# A minibinder against a heavy-metal-associated domain

The surface we are covering belongs to a heavy-metal-associated domain-containing protein from Winogradskyella. It combines an exposed stretch of sheet, the loops beside it, a charged helix and both ends of the chain, with a phenylalanine-rich tail on one side.

Here is the target: MSLISNKVVPGKEGQVFGTNAKLSKDLEKIRQKILTVPGVNHVTINEHVFPRELKVCTDCLVELKAIEDVVIPLGFHVVPKEAFDF

And here is our starting binder, 91 residues long: SKEEEEKMIEKAIEKLEKKAKKKDYSFKDELKEELKKKGLSEEDIELIVRTITILMDQFIEYGKEGRKTVRKFLRKLAKKGLLKILLKALQ

Predicted starting complex, target first:
Amino acid sequence: MSLISNKVVPGKEGQVFGTNAKLSKDLEKIRQKILTVPGVNHVTINEHVFPRELKVCTDCLVELKAIEDVVIPLGFHVVPKEAFDF
Amino acid sequence: SKEEEEKMIEKAIEKLEKKAKKKDYSFKDELKEELKKKGLSEEDIELIVRTITILMDQFIEYGKEGRKTVRKFLRKLAKKGLLKILLKALQ
């Protein structure tokens, strides 16, 4: 049984992720990489909070793992915001 | 008791800070093993470990706000019976 849902539900609310990336250039690389995941249609960055956040909106159900896994080769992690307060 | 839980949380923060300053993340391997023994799924284990990594990488430079976020996370671990497991891995 999972602590957090394992999918991003499509719609305008999206899924917010926290990350250990801090610099705008690193956040932009992560945003672009997440946009390559099939079903992802929009990603926005909030660099004014700790940890920095990315909001991911999708057209269909997308596995959280698919989003998390494309970020690892860049040297960073993303986790659903709920992971900090589950 | 709440007092003992808060002492464990503060002890965990001190150990996390020490390891973060040394960039010593080796405790994560034992943490994964102990969480597996507790019966957590690989998905939950990876979630916990990645979250700890994100917090360790940054919380010190964010001062009180960073520590507040770490404390909240550790309280959630305590409620799930996982804080002592983390402390064991941090020894």

Every structure and every call on binding comes from prediction, and none from measurement.

The binder lays helix 3 across the sheet and brings helix 4 against the tail. A script chooses the mutations, and we compare each mutant with the best design so far, the template. Mutations are always in the binder, and the partners they touch are always in the target.

## The target's chain ends

We begin in helix 4 with p.Lys76Leu and p.Lys80Gln. Lys76 forms a salt bridge with target Asp85, and both lysines rest against Phe86. Relative to the template, this mutant is predicted to bind worse. Leu76 adds contact with Phe84 and Gln80 with Leu3, but binder Leu77 loses Phe86. Leucine offers Asp85 no polar partner, which may be the cost. The starting design remains the template.

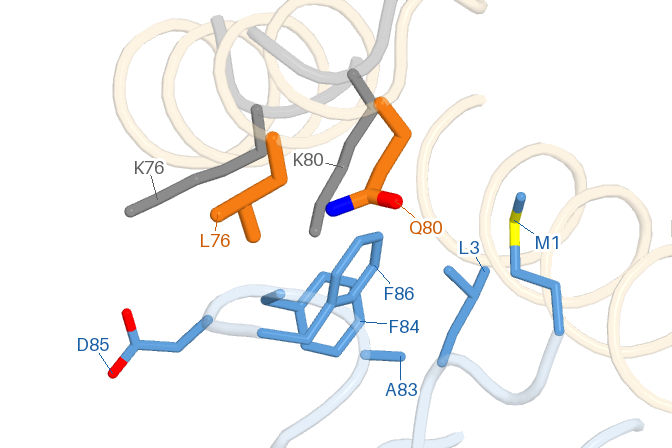
Mutations p.Lys76Leu and p.Lys80Gln near target Phe84, Asp85 and Phe86, with old side chains gray, new ones orange and target residues blue. Only one of the repeated predictions is pictured each time, with dashes for its possible hydrogen bonds; the text goes by what most predictions agree on, which may be fewer bonds.

Next come p.Leu55Ser, where the leucine touches target Phe50 and Phe84, and p.Lys76Gln, at the same salt bridge. When you put these into the binder, predicted affinity rises. Ser55 only grazes the rings, while Gln76 hydrogen-bonds to Asp85. Binder Gln58 gains Pro51 and Arg52, and binder Phe59 reaches Phe50. Perhaps the smaller serine lets helix 3 settle toward that loop, though we cannot separate the two mutations. This mutant becomes the template.

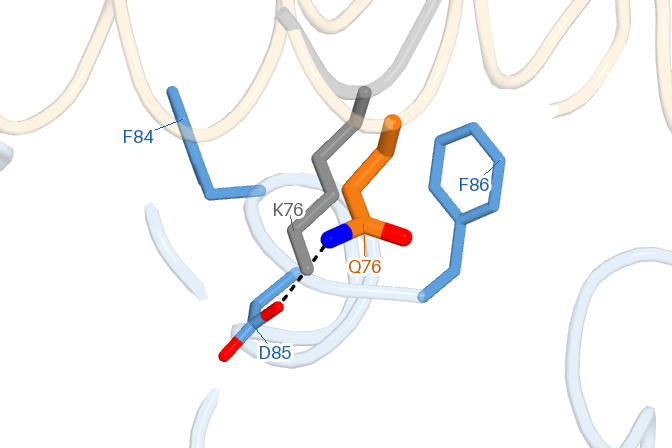
Mutation p.Lys76Gln beside target Phe84, Asp85 and Phe86.

Now take p.Leu47Trp with p.Lys80Arg. Leu47, in helix 3, sits among target Leu3, Ile4, Val79, Pro80 and Ala83, while Lys80 touches Leu3 and Phe86. The prediction is a looser binder than the template. Trp47 hydrogen-bonds to Glu68 and Arg80 to the Phe86 backbone, but position 47 loses Leu3, Val79 and Ala83. The new bonds apparently do not repay the lost nonpolar fit.

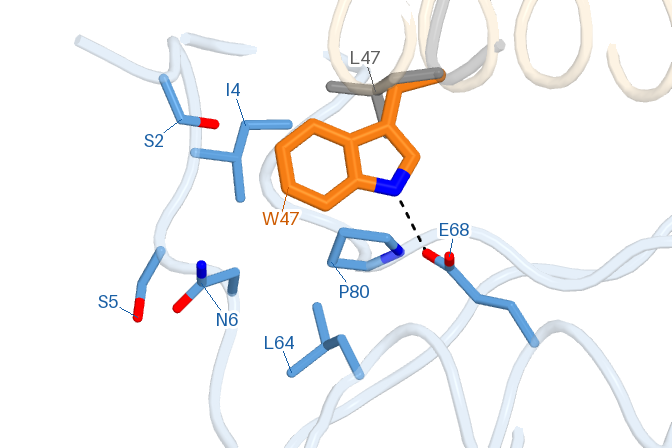
Mutation p.Leu47Trp near target Ile4, Leu64, Glu68 and Pro80.

We pair p.Leu47Tyr, in that same patch, with p.Ile54Leu. Ile54 is central, touching target Thr19, Asn20, Pro51 and the strand from His77 to Val79. This mutant is predicted to engage the target far less strongly than the template. It has no reliable docked position, so we can only suspect that one or both side chains have the wrong shape.

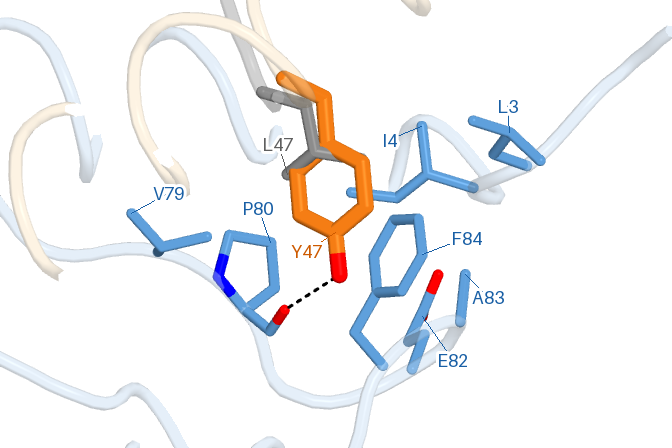
Mutation p.Leu47Tyr with target Leu3, Ile4, Val79, Pro80 and Ala83.

## The loops around target Asn20 and Phe50

Consider p.Glu43Arg, p.Gln58Asn and p.Thr69Glu. Glu43 brushes target Asn6, and Thr69 meets Phe50 and Phe84. Gln58 lies between the loops, hydrogen-bonding to Arg52 and the Thr19 backbone. Against the template, the mutant is expected to bind far worse. Arg43 makes a salt bridge with Glu68, while Asn58 and Glu69 each keep only Phe50. One plausible penalty is the carboxylate at 69, now beside a nonpolar ring.

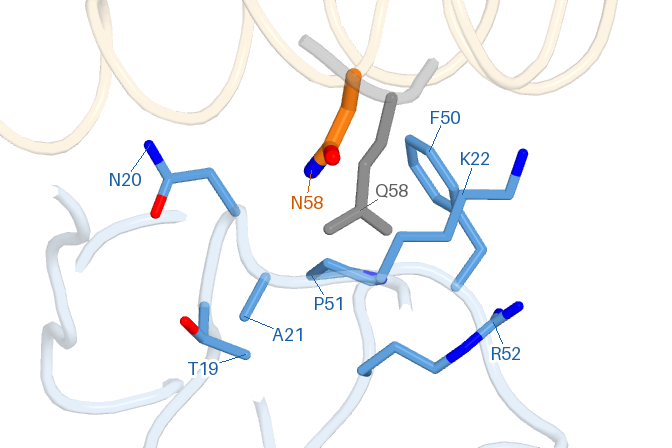
Mutation p.Gln58Asn among target Thr19, Asn20, Phe50 and Arg52.

With p.Ile54Val and p.Gln58Asp, we shorten both the isoleucine over the sheet and the glutamine between the loops. Put these in, and predicted affinity falls steeply. No dependable complex emerges. Valine may underfill the center, and aspartate's side chain cannot donate a hydrogen bond, but we have no contacts to check either idea.

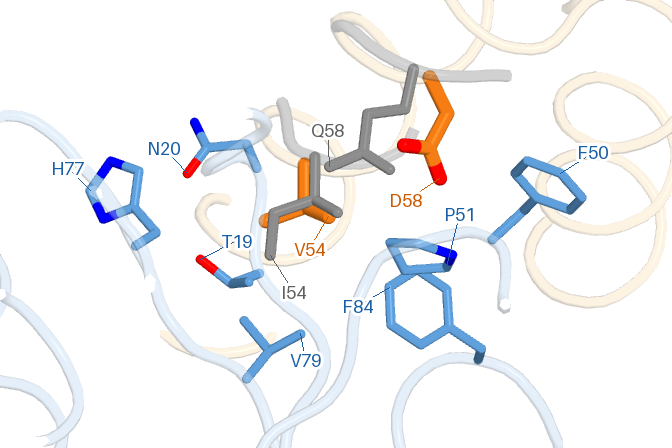
Mutations p.Ile54Val and p.Gln58Asp near target Thr19, Asn20, Pro51 and His77.

Then comes p.Gln58Gly, at the same spot between the loops, with p.Val70Ile, where the valine touches target Phe50. The computed result is a much looser binder. Gly58 hardly reaches Phe50, while Ile70 and binder Phe59 lose it. Glycine probably leaves a gap, and it also tends to destabilize a helix.

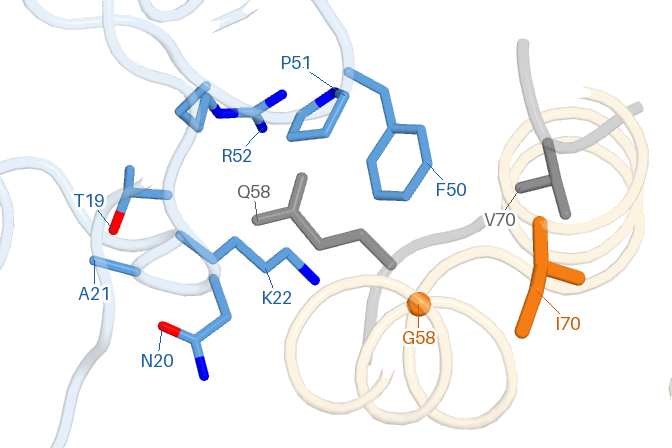
Mutations p.Gln58Gly and p.Val70Ile near target Asn20, Phe50 and Arg52.

## The aromatic contacts

Here we combine p.Lys28Leu, p.Leu47Trp and p.Phe73Tyr. Lys28 in helix 2 has no lasting target contact, Leu47 occupies its nonpolar patch, and Phe73 lies against target Phe84 and Phe86. In the model, this mutant engages the target far more weakly than the template. Leu28 stays clear of the interface, and Tyr73 keeps both rings but loses a backbone hydrogen bond to Phe84. Trp47 again trades much of the patch for Glu68, suggesting it is too bulky.

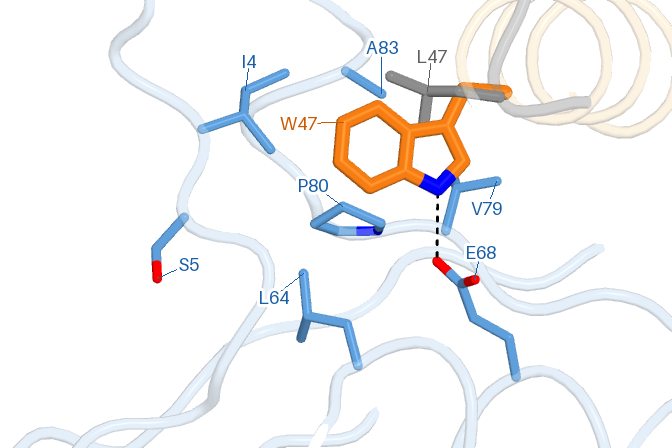
Mutation p.Leu47Trp near target Ile4, Leu64, Glu68 and Ala83.

Now look at p.Asp44Tyr, p.Tyr62Gln and p.Phe73His. Asp44 hydrogen-bonds to the backbone of target Leu3. Tyr62 covers Phe50 and bonds to Arg52 and the Val49 backbone, while Phe73 holds the tail. Compared with the template, predicted binding is far worse, and the binder cannot be placed with confidence. Exchanging two large rings for more polar groups may remove too much nonpolar surface.

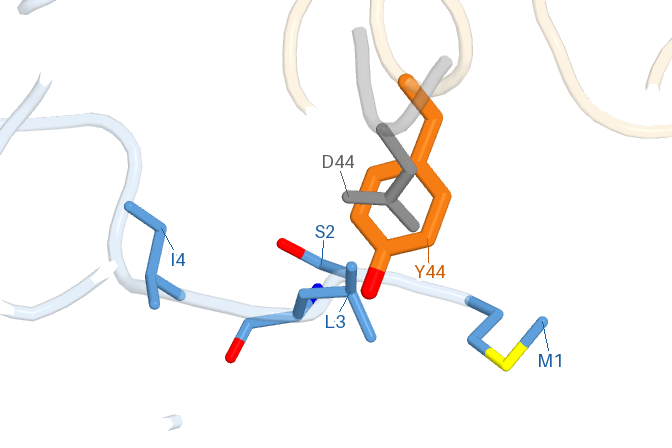
Mutation p.Asp44Tyr, laid onto the template's pose, beside target Met1, Ser2, Leu3 and Ile4.

Next we have p.Asp57Ala, p.Tyr62His and p.Val70His. Asp57 hydrogen-bonds to target Asn20, and the other two residues touch Phe50. When these go in, predicted affinity drops sharply. His62 retains Phe50 and Arg52, but Ala57 only skims Asn20 and His70 makes no lasting contact. Binder Gln58 also loses its hydrogen bonds, so the polar network across the loops seems to unravel.

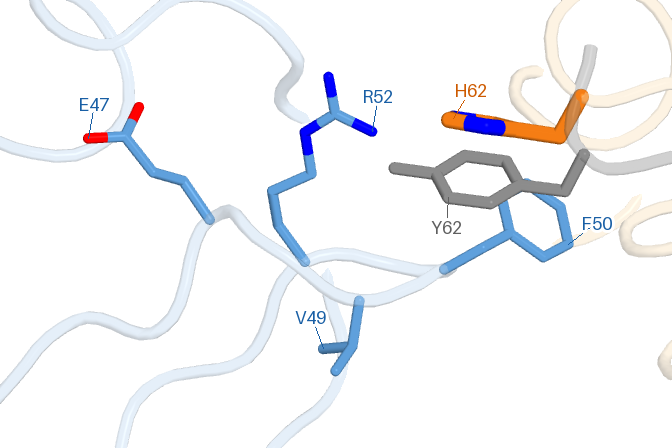
Mutation p.Tyr62His beside target Val49, Phe50 and Arg52.

## Along binder helix 3

Take p.Glu43Arg and p.Gln58Asn again, now with p.Glu61Asp. Glu43 brushes target Asn6, Gln58 links the loops, and Glu61 forms salt bridges with Lys22 and Arg52. The prediction is a tighter binder than the template. Arg43 pairs with Glu68, and binder Glu46 gains a salt bridge to Lys65. Asn58 touches just Pro51, and Asp61 touches Lys22 without a salt bridge, so the new charge pairs are the likeliest gain.

Those pairs also appear in the earlier mutant carrying p.Thr69Glu. That casts suspicion on Glu69, although Asp61 differs too. We carry all three mutations into the new template.

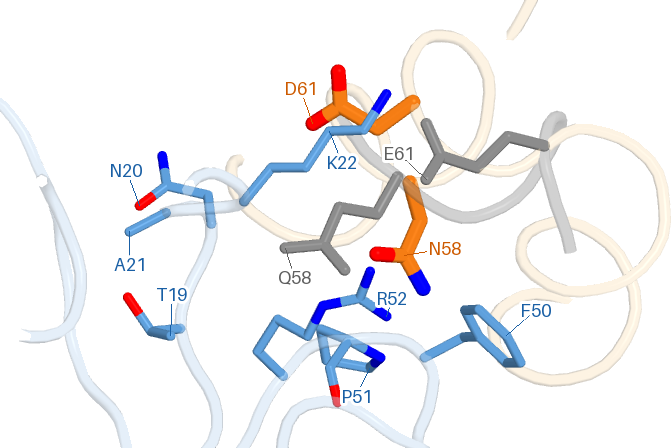
Mutations p.Gln58Asn and p.Glu61Asp near target Lys22, Phe50, Pro51 and Arg52.

To this we add p.Ile54Leu, p.Leu77Val and p.Leu82Phe. Ile54 spans the center, Leu77 touches target Phe86, and Leu82 in helix 5 has no lasting partner. The mutant is predicted to engage the target much less strongly. Val77 keeps Phe86 and Phe82 stays out of contact, but Leu54 loses His77 and Phe84, and binder Thr69 loses its backbone bond to Phe50. Isoleucine's branching may suit the sheet better.

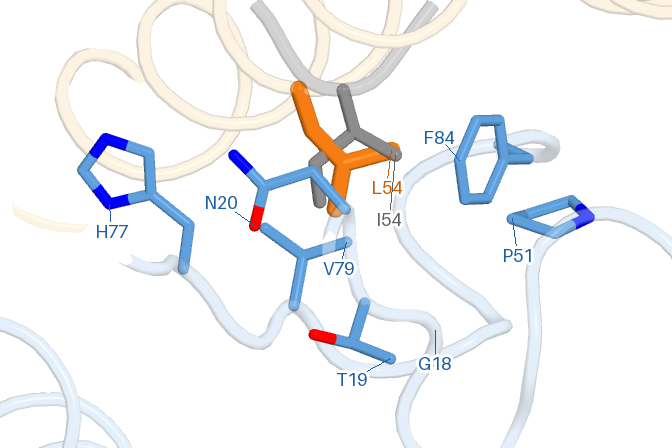
Mutation p.Ile54Leu among target Thr19, Pro51, His77, Val79 and Phe84.

Next are p.Asp44Asn and p.Leu47Glu. By now Asp44 only grazes target Met1, and Leu47 touches Ile4 and Pro80. Relative to the template, the mutant is expected to bind far worse. Asn44 changes little, but Glu47 brings a negative charge close to Glu68, and binder Glu46 loses its salt bridge. Repulsion at a nonpolar site is the likely explanation.

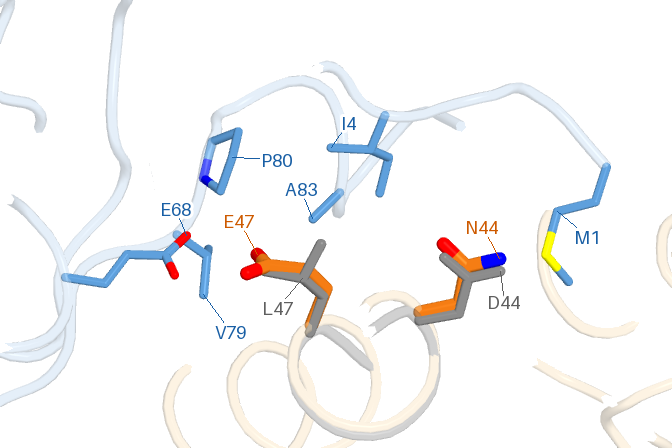
Mutations p.Leu47Glu and p.Asp44Asn near target Met1, Ile4, Glu68 and Pro80.

Now p.Leu47Met, again by Ile4 and Pro80, comes with p.Arg50Tyr. Binder Arg50 lies over target His77 and Val79 and pairs with Glu68, though it is also near Lys65. With these in place, predicted affinity falls a long way. Met47 shifts from Ile4 toward Val79 and Ala83, and Tyr50 reaches Ile72. That added nonpolar contact probably cannot replace the salt bridge.

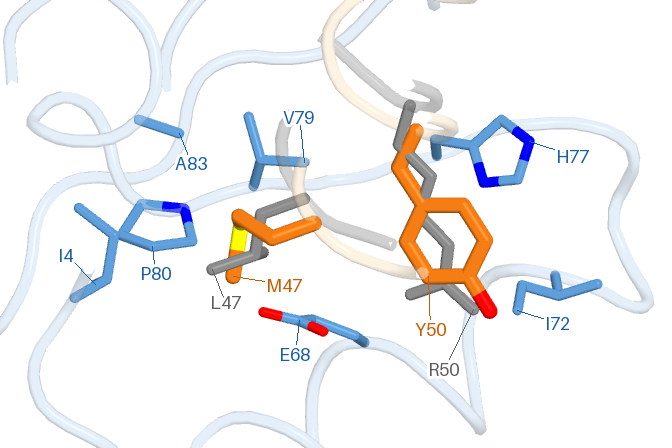
Mutations p.Arg50Tyr and p.Leu47Met near target Glu68, Ile72, His77 and Val79.

## The polar rim

Consider p.Arg43Glu, p.Thr69Ile and p.Gln76Asn. Arg43 pairs with target Glu68, Thr69 hydrogen-bonds to the Phe50 backbone, and Gln76 bonds to Asp85. The computed binder is far looser than the template. Glu43 loses contact, Ile69 touches Phe50 and Phe84, and Asn76 meets only Phe86. Each position gives up a polar link, so any of them could be responsible.

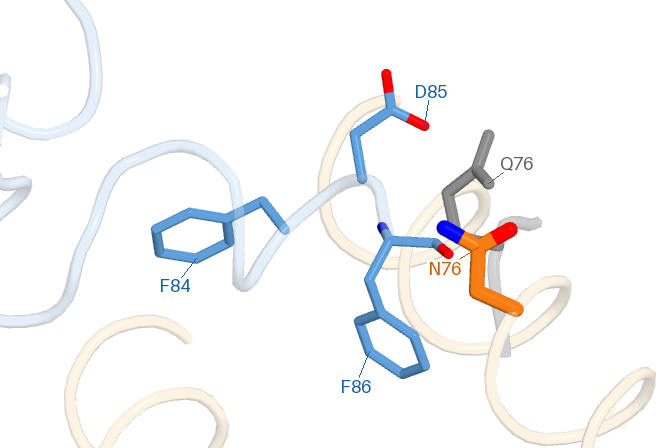
Mutation p.Gln76Asn beside target Phe84, Asp85 and Phe86.

We try p.Thr69Ile with p.Val70Ala and p.Lys80Arg. Thr69 holds the backbone of target Phe50, Val70 now has no lasting partner, and Lys80 touches Phe86. This mutant is predicted to engage the target less strongly. Ala70 stays free and Arg80 bonds to the Phe86 backbone. Ile69 touches only Phe84, and binder Ile54 and Asn58 lose Pro51, suggesting that the threonine hydroxyl helps hold this loop.

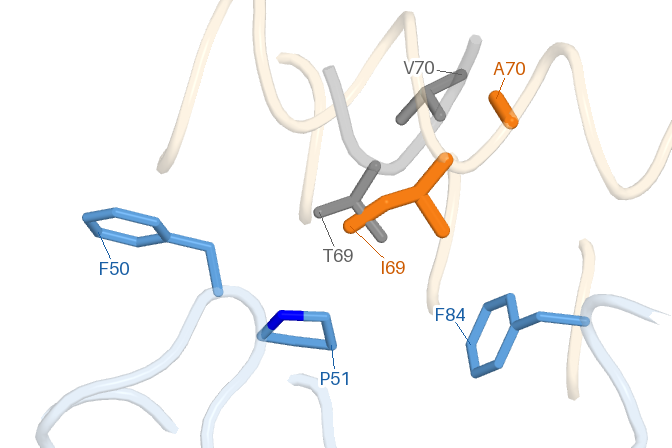
Mutations p.Thr69Ile and p.Val70Ala near target Phe50, Pro51 and Phe84.

Then we have p.Arg43Ser, p.Glu46Tyr and p.Gln76Lys. The old residues link to target Glu68, Lys65 and Asp85, respectively. Against the template, predicted binding is far worse, with no trustworthy arrangement of the complex. Lys76 pairs with Asp85 in the starting design, so the removal of the charges at 43 and 46 is the more natural suspect.

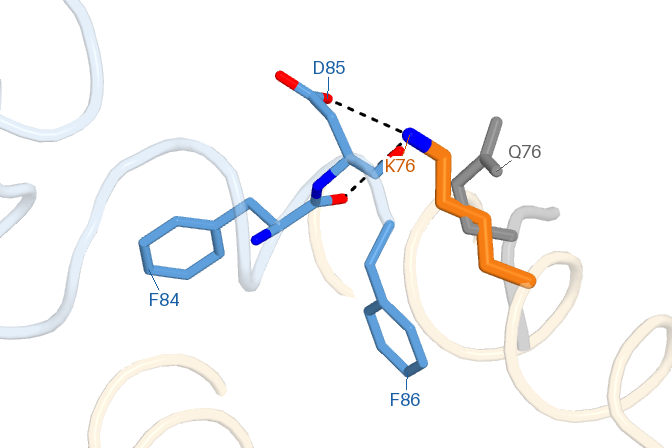
Mutation p.Gln76Lys beside target Phe84, Asp85 and Phe86.

Now take p.Arg50Phe and p.Tyr62Lys. Arg50 pairs with target Glu68, while Tyr62 touches Lys22, Phe50 and Arg52. When you put these in, predicted affinity falls steeply, and the binder's position becomes uncertain. Phenylalanine cannot form the salt bridge, and lysine would sit near two positive side chains, so either could plausibly do harm.

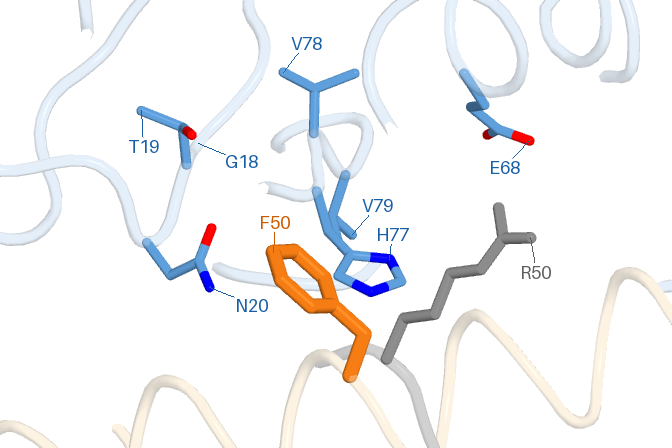
Mutation p.Arg50Phe near target Glu68, His77 and Val79.

## The whole interface

The best design carries p.Glu43Arg, p.Leu55Ser, p.Gln58Asn, p.Glu61Asp and p.Lys76Gln. It is predicted to bind far better than the starting design, with a confidently modelled interface.

Its sequence is: SKEEEEKMIEKAIEKLEKKAKKKDYSFKDELKEELKKKGLSERDIELIVRTITISMDNFIDYGKEGRKTVRKFLRQLAKKGLLKILLKALQ

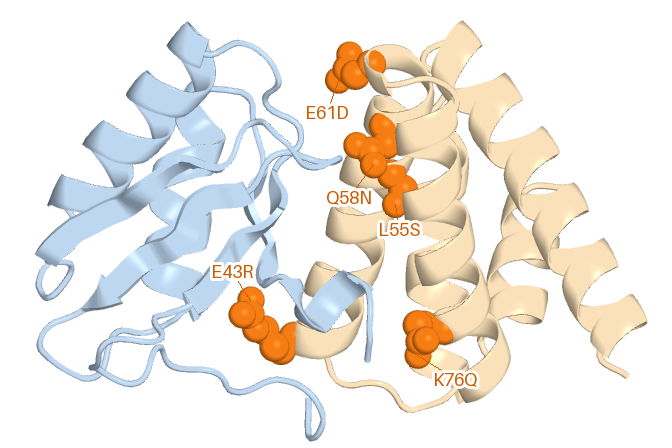
The final complex, with the target pale blue, the binder pale orange and side chains that differ from the start as orange spheres.

So what does this target want? Our mutations always come in groups, so each preference is an inference. The predictions favor an aliphatic center, with binder Ile54 over the sheet and Leu47 against target Ile4 and Pro80. They favor rings at binder Tyr62, beside target Phe50, and at Phe73, against the tail, where Leu77 and Lys80 also meet target Phe86.

Around that center, they favor matched polar groups. Binder Arg43 and Arg50 face target Glu68, and binder Glu46 faces Lys65. Binder Asp57, Thr69 and Gln76 hydrogen-bond to target Asn20, the Phe50 backbone and Asp85, respectively. Shorter side chains at binder positions 55, 58 and 61 are accommodated in the combinations we keep.

The predictions disfavor a bulky ring or an acid at binder position 47, reshaping Ile54, glycine at 58, and replacing Tyr62 or Thr69. They also count against trading the rim's salt bridges and hydrogen bonds for extra nonpolar contact.